Q: An aspartate sits on a helix of the target, in a site that mixes acidic and hydrophobic side chains. What does such a surface want from a nanobody?

The target is a carrier domain-containing protein from the Rhizobium/Agrobacterium group: MEIGLIKDALTQGINDNFGILIADDNAGIPFRQISELNFDSLRALEFVEMVEILFDFRIDLYSDDVQTNFRDLNTLALLCKRKLDDAAVFTRA

The starting nanobody is: QLQLVESGGGLVQAGGSMRLSCAASRNIALDIVGWHRQAPGKQRELVAKIYGELTLYADSVKGRFTISRDNTKNTVYLQMNSLKVEDTAVYYCAARDAGLRKEYWGQGTQVTVSS

A: That aspartate is D16, with each chain numbered sequentially and no antibody scheme applied. All structures and effects on binding here are computed estimates, untested by experiment.

Q: Is R96H, in CDR3, likely to make the binder stickier?

A: No, binding is likely unchanged. Arginine only grazes target I53, whereas histidine rests against it, and binder I32 gains contact with target L54. The extra packing brings no clear benefit, so the starting design remains the incumbent, the best so far.

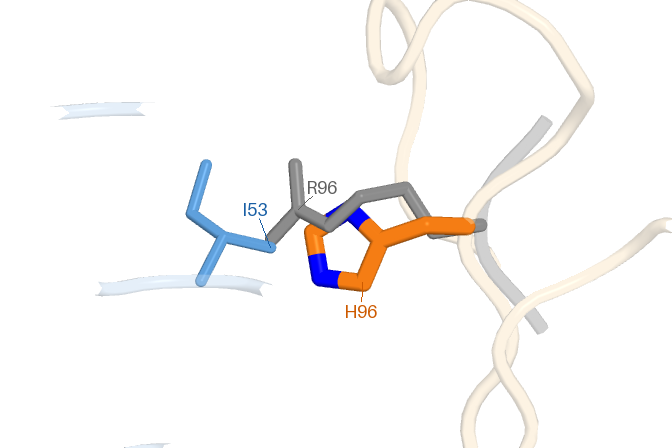
R96H beside target I53, with the old side chain gray, the new one orange and the target residue blue. Dashes in these pictures mark polar contacts in a single prediction; only those that persist from model to model count as bonds in the text.

Q: Does Y51N, in CDR2, make it bind better?

A: No, predicted binding is far worse. The tyrosine lies against target A9, Q12, G13 and L54, and hydrogen-bonds to D16 and the G13 backbone. The mutant cannot be placed reliably, probably because asparagine is too small to span that patch.

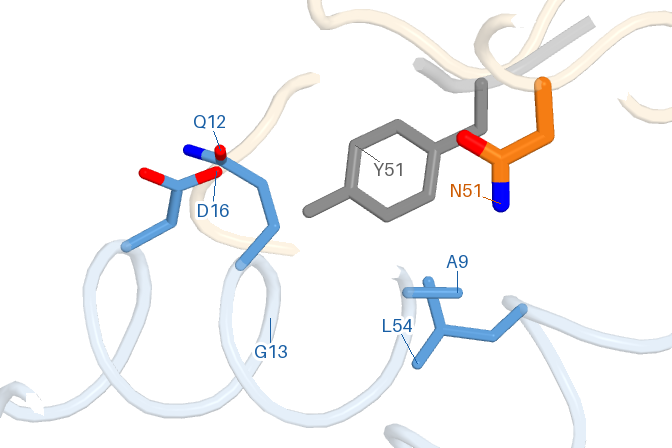
Y51N with target A9, Q12, G13, D16 and L54.

Q: Does L56V, also in CDR2, improve complementarity?

A: No, modeled binding worsens sharply. Leucine leans on target F55, and with valine no convincing complex emerges. The shorter side chain may fall short of the ring.

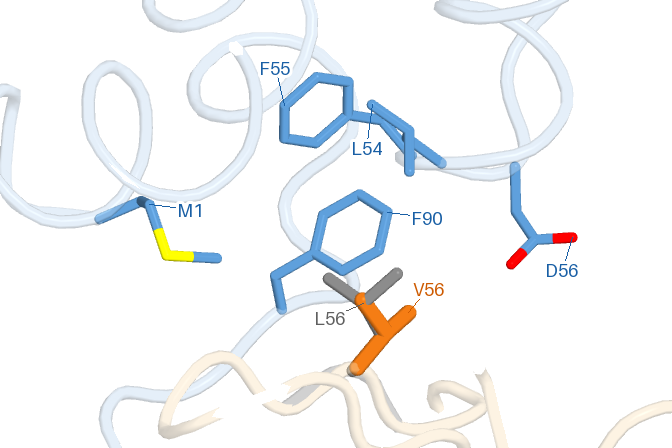
L56V laid onto the earlier design's pose, with target M1, L54, F55, D56 and F90.

Q: Does the CDR2 mutant K49W bind more tightly than the incumbent?

A: No, it is predicted to be much weaker, with no dependable binding arrangement. Lysine forms a salt bridge with target D56 and a hydrogen bond to the I53 backbone. Bulky, uncharged tryptophan presumably cannot fill that role.

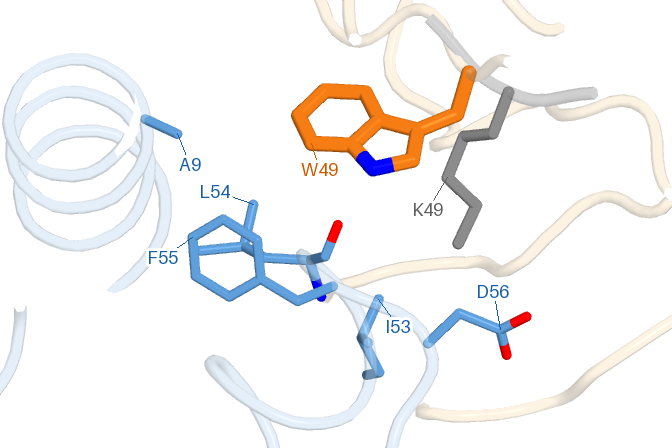
K49W with target A9, I53, L54, F55 and D56.

Q: Does G52Y, in the same loop, weaken or strengthen the association?

A: Neither, by prediction. Glycine hardly meets target Q12, while tyrosine rests on it and hydrogen-bonds to Q12 and D16. Binder Y51 also gains a hydrogen bond to the Q12 backbone. These additions yield no clear advantage, so glycine stays.

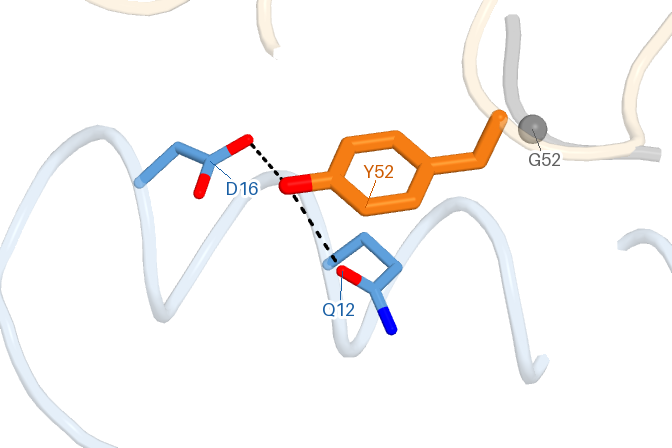
G52Y with target Q12 and D16.

Q: Were the binder to carry T55L in CDR2, how would it fare?

A: Likely on par with the incumbent. Threonine just brushes target M1 and leucine makes no lasting contact, so this position seems peripheral.

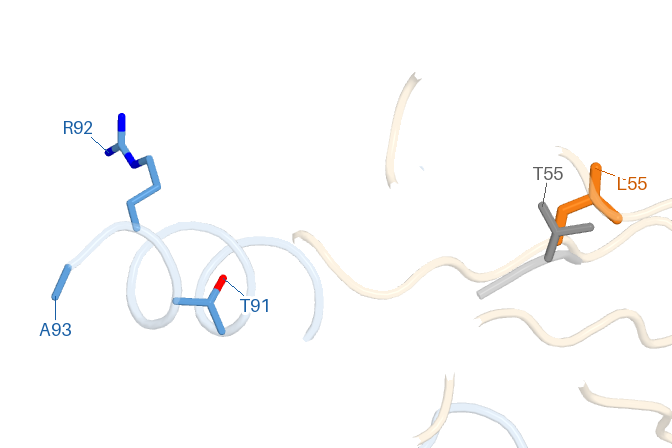
T55L with target T91, R92 and A93.

Q: Is L30H, in CDR1, likely to make it stickier?

A: Yes, likely far stickier, and this mutant becomes the incumbent. Histidine, like leucine, only skims target Q12 and D16. Binder I32 gains packing against target L54, and binder Y51 a hydrogen bond to the Q12 backbone. Each also appears in an earlier neutral mutant, so the contacts leave the size of the gain unexplained.

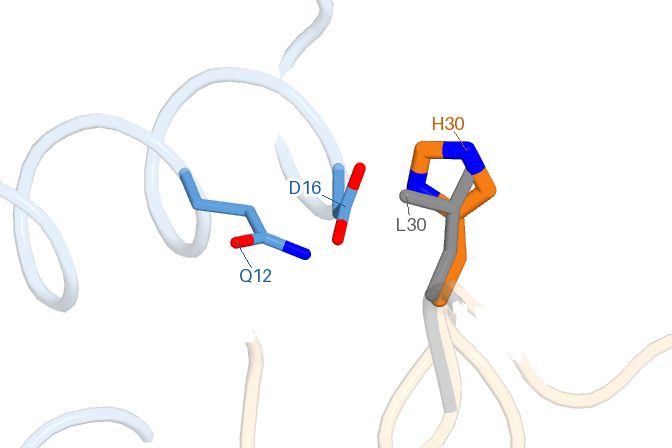
L30H with target Q12 and D16.

Q: Does adding A98L, in CDR3, make it bind better?

A: Yes, predicted binding goes up, and the mutation is kept. Both side chains lie against target D16, but with leucine, binder H30, I32 and K49 gain packing against target D16, I53 and D56 respectively. The whole interface may be settling more snugly.

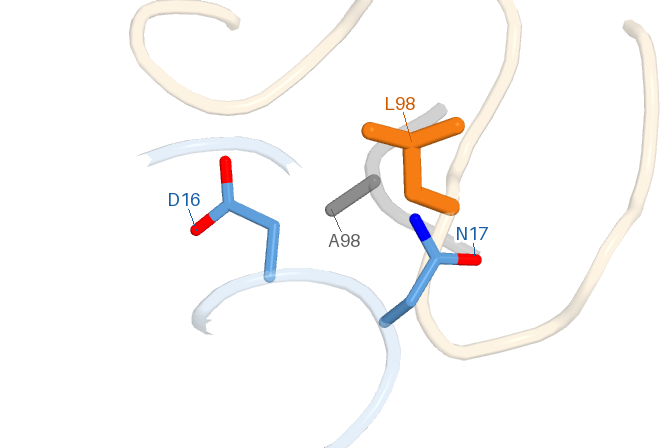
A98L with target D16 and N17.

Q: Does L98Y improve the fit at that position?

A: No, computed binding worsens greatly. Tyrosine still meets target D16, but the new packing by binder I32 and K49 disappears, as does a salt bridge the incumbent's R101 makes with target E46. The ring may be too large for the binder to seat properly.

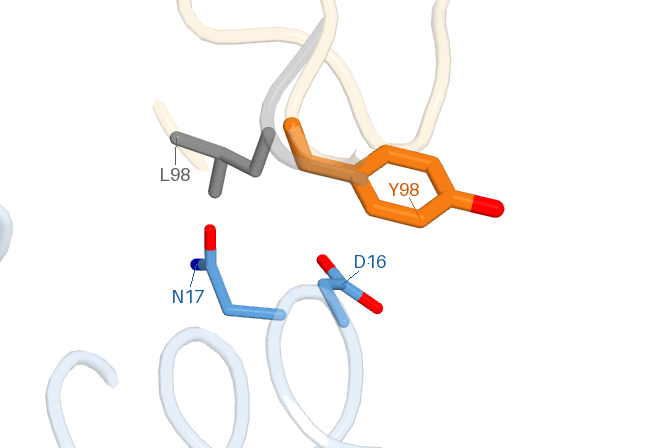
L98Y with target D16 and N17.

Q: With G99D, next along CDR3, does it bind more tightly than the incumbent?

A: No, binding is expected to be weaker. Either residue makes only glancing contact with target D16, and binder R101 loses its bridge to target E46. A negative charge near this acidic surface, or reduced loop flexibility, could be responsible.

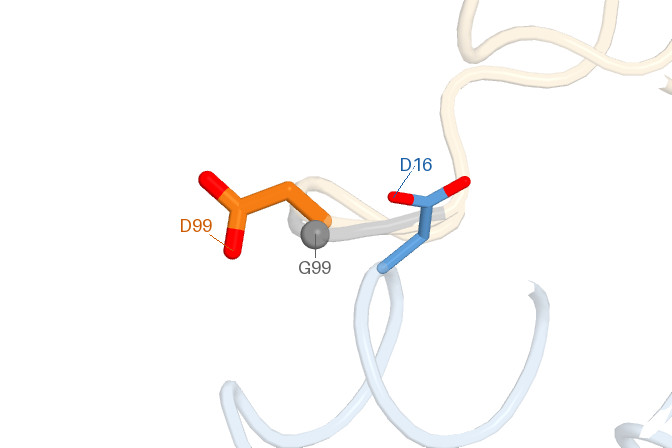
G99D with target D16.

Q: Does L54F, in the binder's CDR2, weaken or strengthen the association?

A: It is predicted to do neither, so leucine stays. Phenylalanine keeps leucine's contacts with target M1, A9 and F55 and also reaches L84. Meanwhile binder K49 loses its packing against target D56 and binder R101 its bridge to E46, perhaps offsetting that gain.

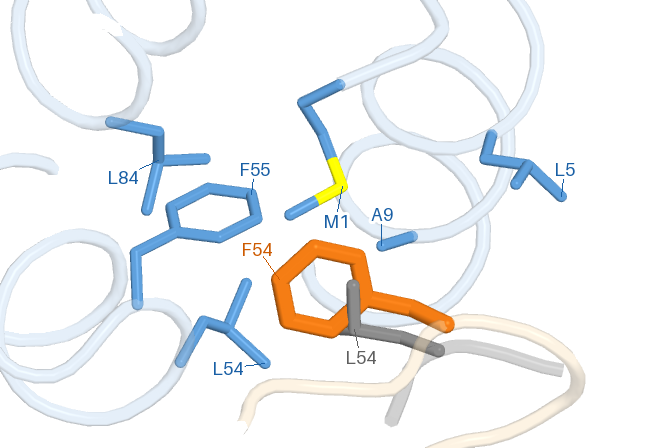
Binder L54F with target M1, L5, A9, L54, F55 and L84.

Q: How would the binder fare with R101L in CDR3?

A: Likely worse than the incumbent. Arginine forms salt bridges with target E46 and E49, while leucine finds no stable partner. Binder K49 and L98 also lose packing against target D56 and D16. Positive charge appears to help anchor this loop.

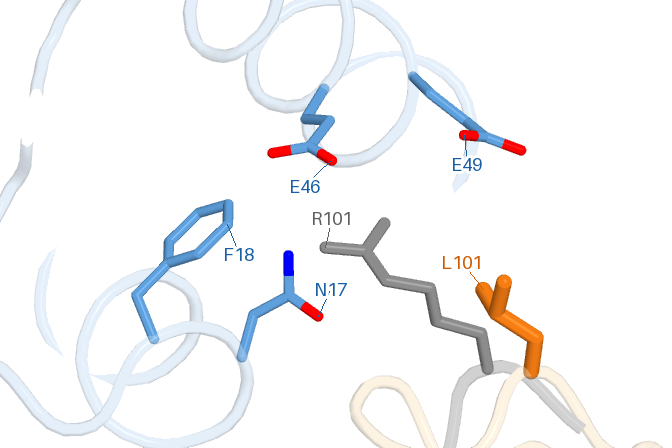
R101L with target N17, F18, E46 and E49.

Q: Is I32V, in CDR1, likely to make it stickier?

A: Yes, likely stickier, and it is carried forward. Isoleucine touches target I53 and L54, valine only I53. Binder R96 gains a salt bridge with target E49, although binder K49 loses packing against D56. Trimming the side chain may allow a small, favorable shift.

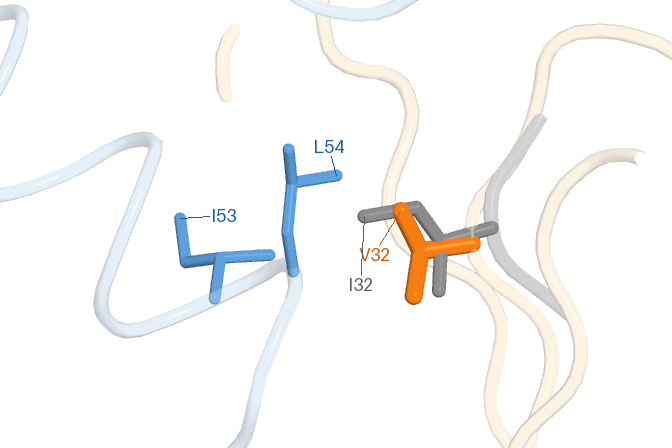
I32V with target I53 and L54.

Q: On this incumbent, does G52Y make it bind better?

A: Yes, modeled binding goes up, and the tyrosine is kept. Where glycine scarcely reaches target Q12, tyrosine lies against it and hydrogen-bonds to D16. The same mutation is neutral in the starting design, so its value seems to depend on L30H, A98L or I32V, alone or together.

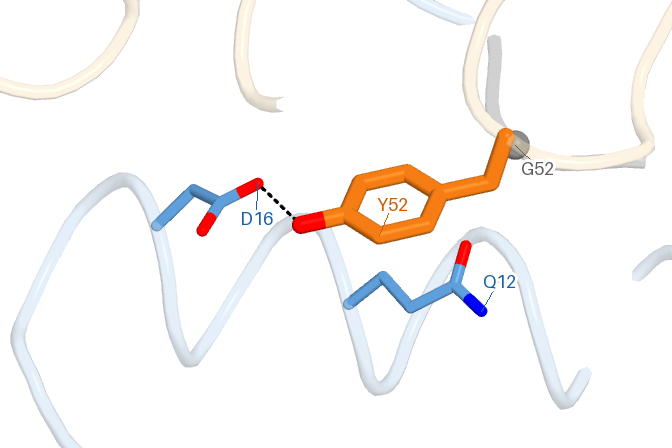
G52Y with target Q12 and D16.

Q: Does Y52K improve complementarity there?

A: No, predicted binding is far worse. Tyrosine's contacts with target Q12 and D16 give way to a complex too uncertain to interpret. Lysine looks a natural partner for aspartate, and even glycine is tolerated here, so losing the ring does not fully explain the drop.

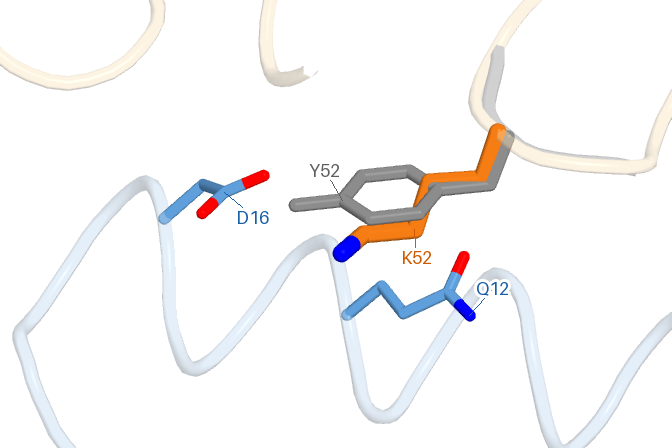
Y52K laid onto the earlier design's pose, with target Q12 and D16.

Q: Does the CDR1 mutant H30K bind more tightly than the incumbent?

A: No, computed binding is essentially unchanged, and histidine stays. By now it both rests on target D16 and hydrogen-bonds to it. Lysine retains only the packing, though its charge may compensate.

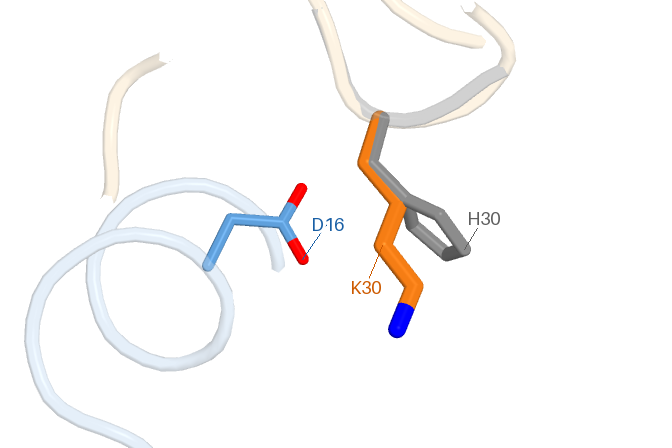
H30K with target D16.

Q: Which design comes out best overall?

A: The one carrying L30H, I32V, G52Y and A98L, which is predicted to bind far better than the start, with a confidently modeled interface.

Its sequence is: QLQLVESGGGLVQAGGSMRLSCAASRNIAHDVVGWHRQAPGKQRELVAKIYYELTLYADSVKGRFTISRDNTKNTVYLQMNSLKVEDTAVYYCAARDLGLRKEYWGQGTQVTVSS

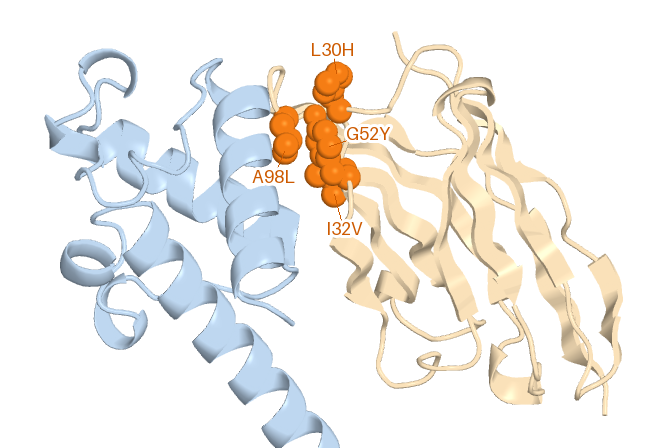
The whole final complex, with the target pale blue, the binder pale orange and side chains that differ from the start as orange spheres.

Q: So what does this target want from a binder?

A: The predictions favor a CDR2 core with tyrosine at 51 across the target's A9 to D16 stretch, leucine at 56 against target F55, and lysine at 49 paired with target D56. Binder position 54 accepts leucine or phenylalanine.

Around target D16, they favor histidine or lysine at binder position 30, leucine at 98 and, with the other kept mutations present, tyrosine at 52. Valine at 32 suits target I53, and arginine at 101 suits target E46 and E49.

They argue against asparagine at 51, valine at 56, large aromatics at 49 or 98, aspartate at 99 and losing the charge at 101. Lysine at 52 is also disfavored, so even on this acidic surface, positive charge needs a suitable position.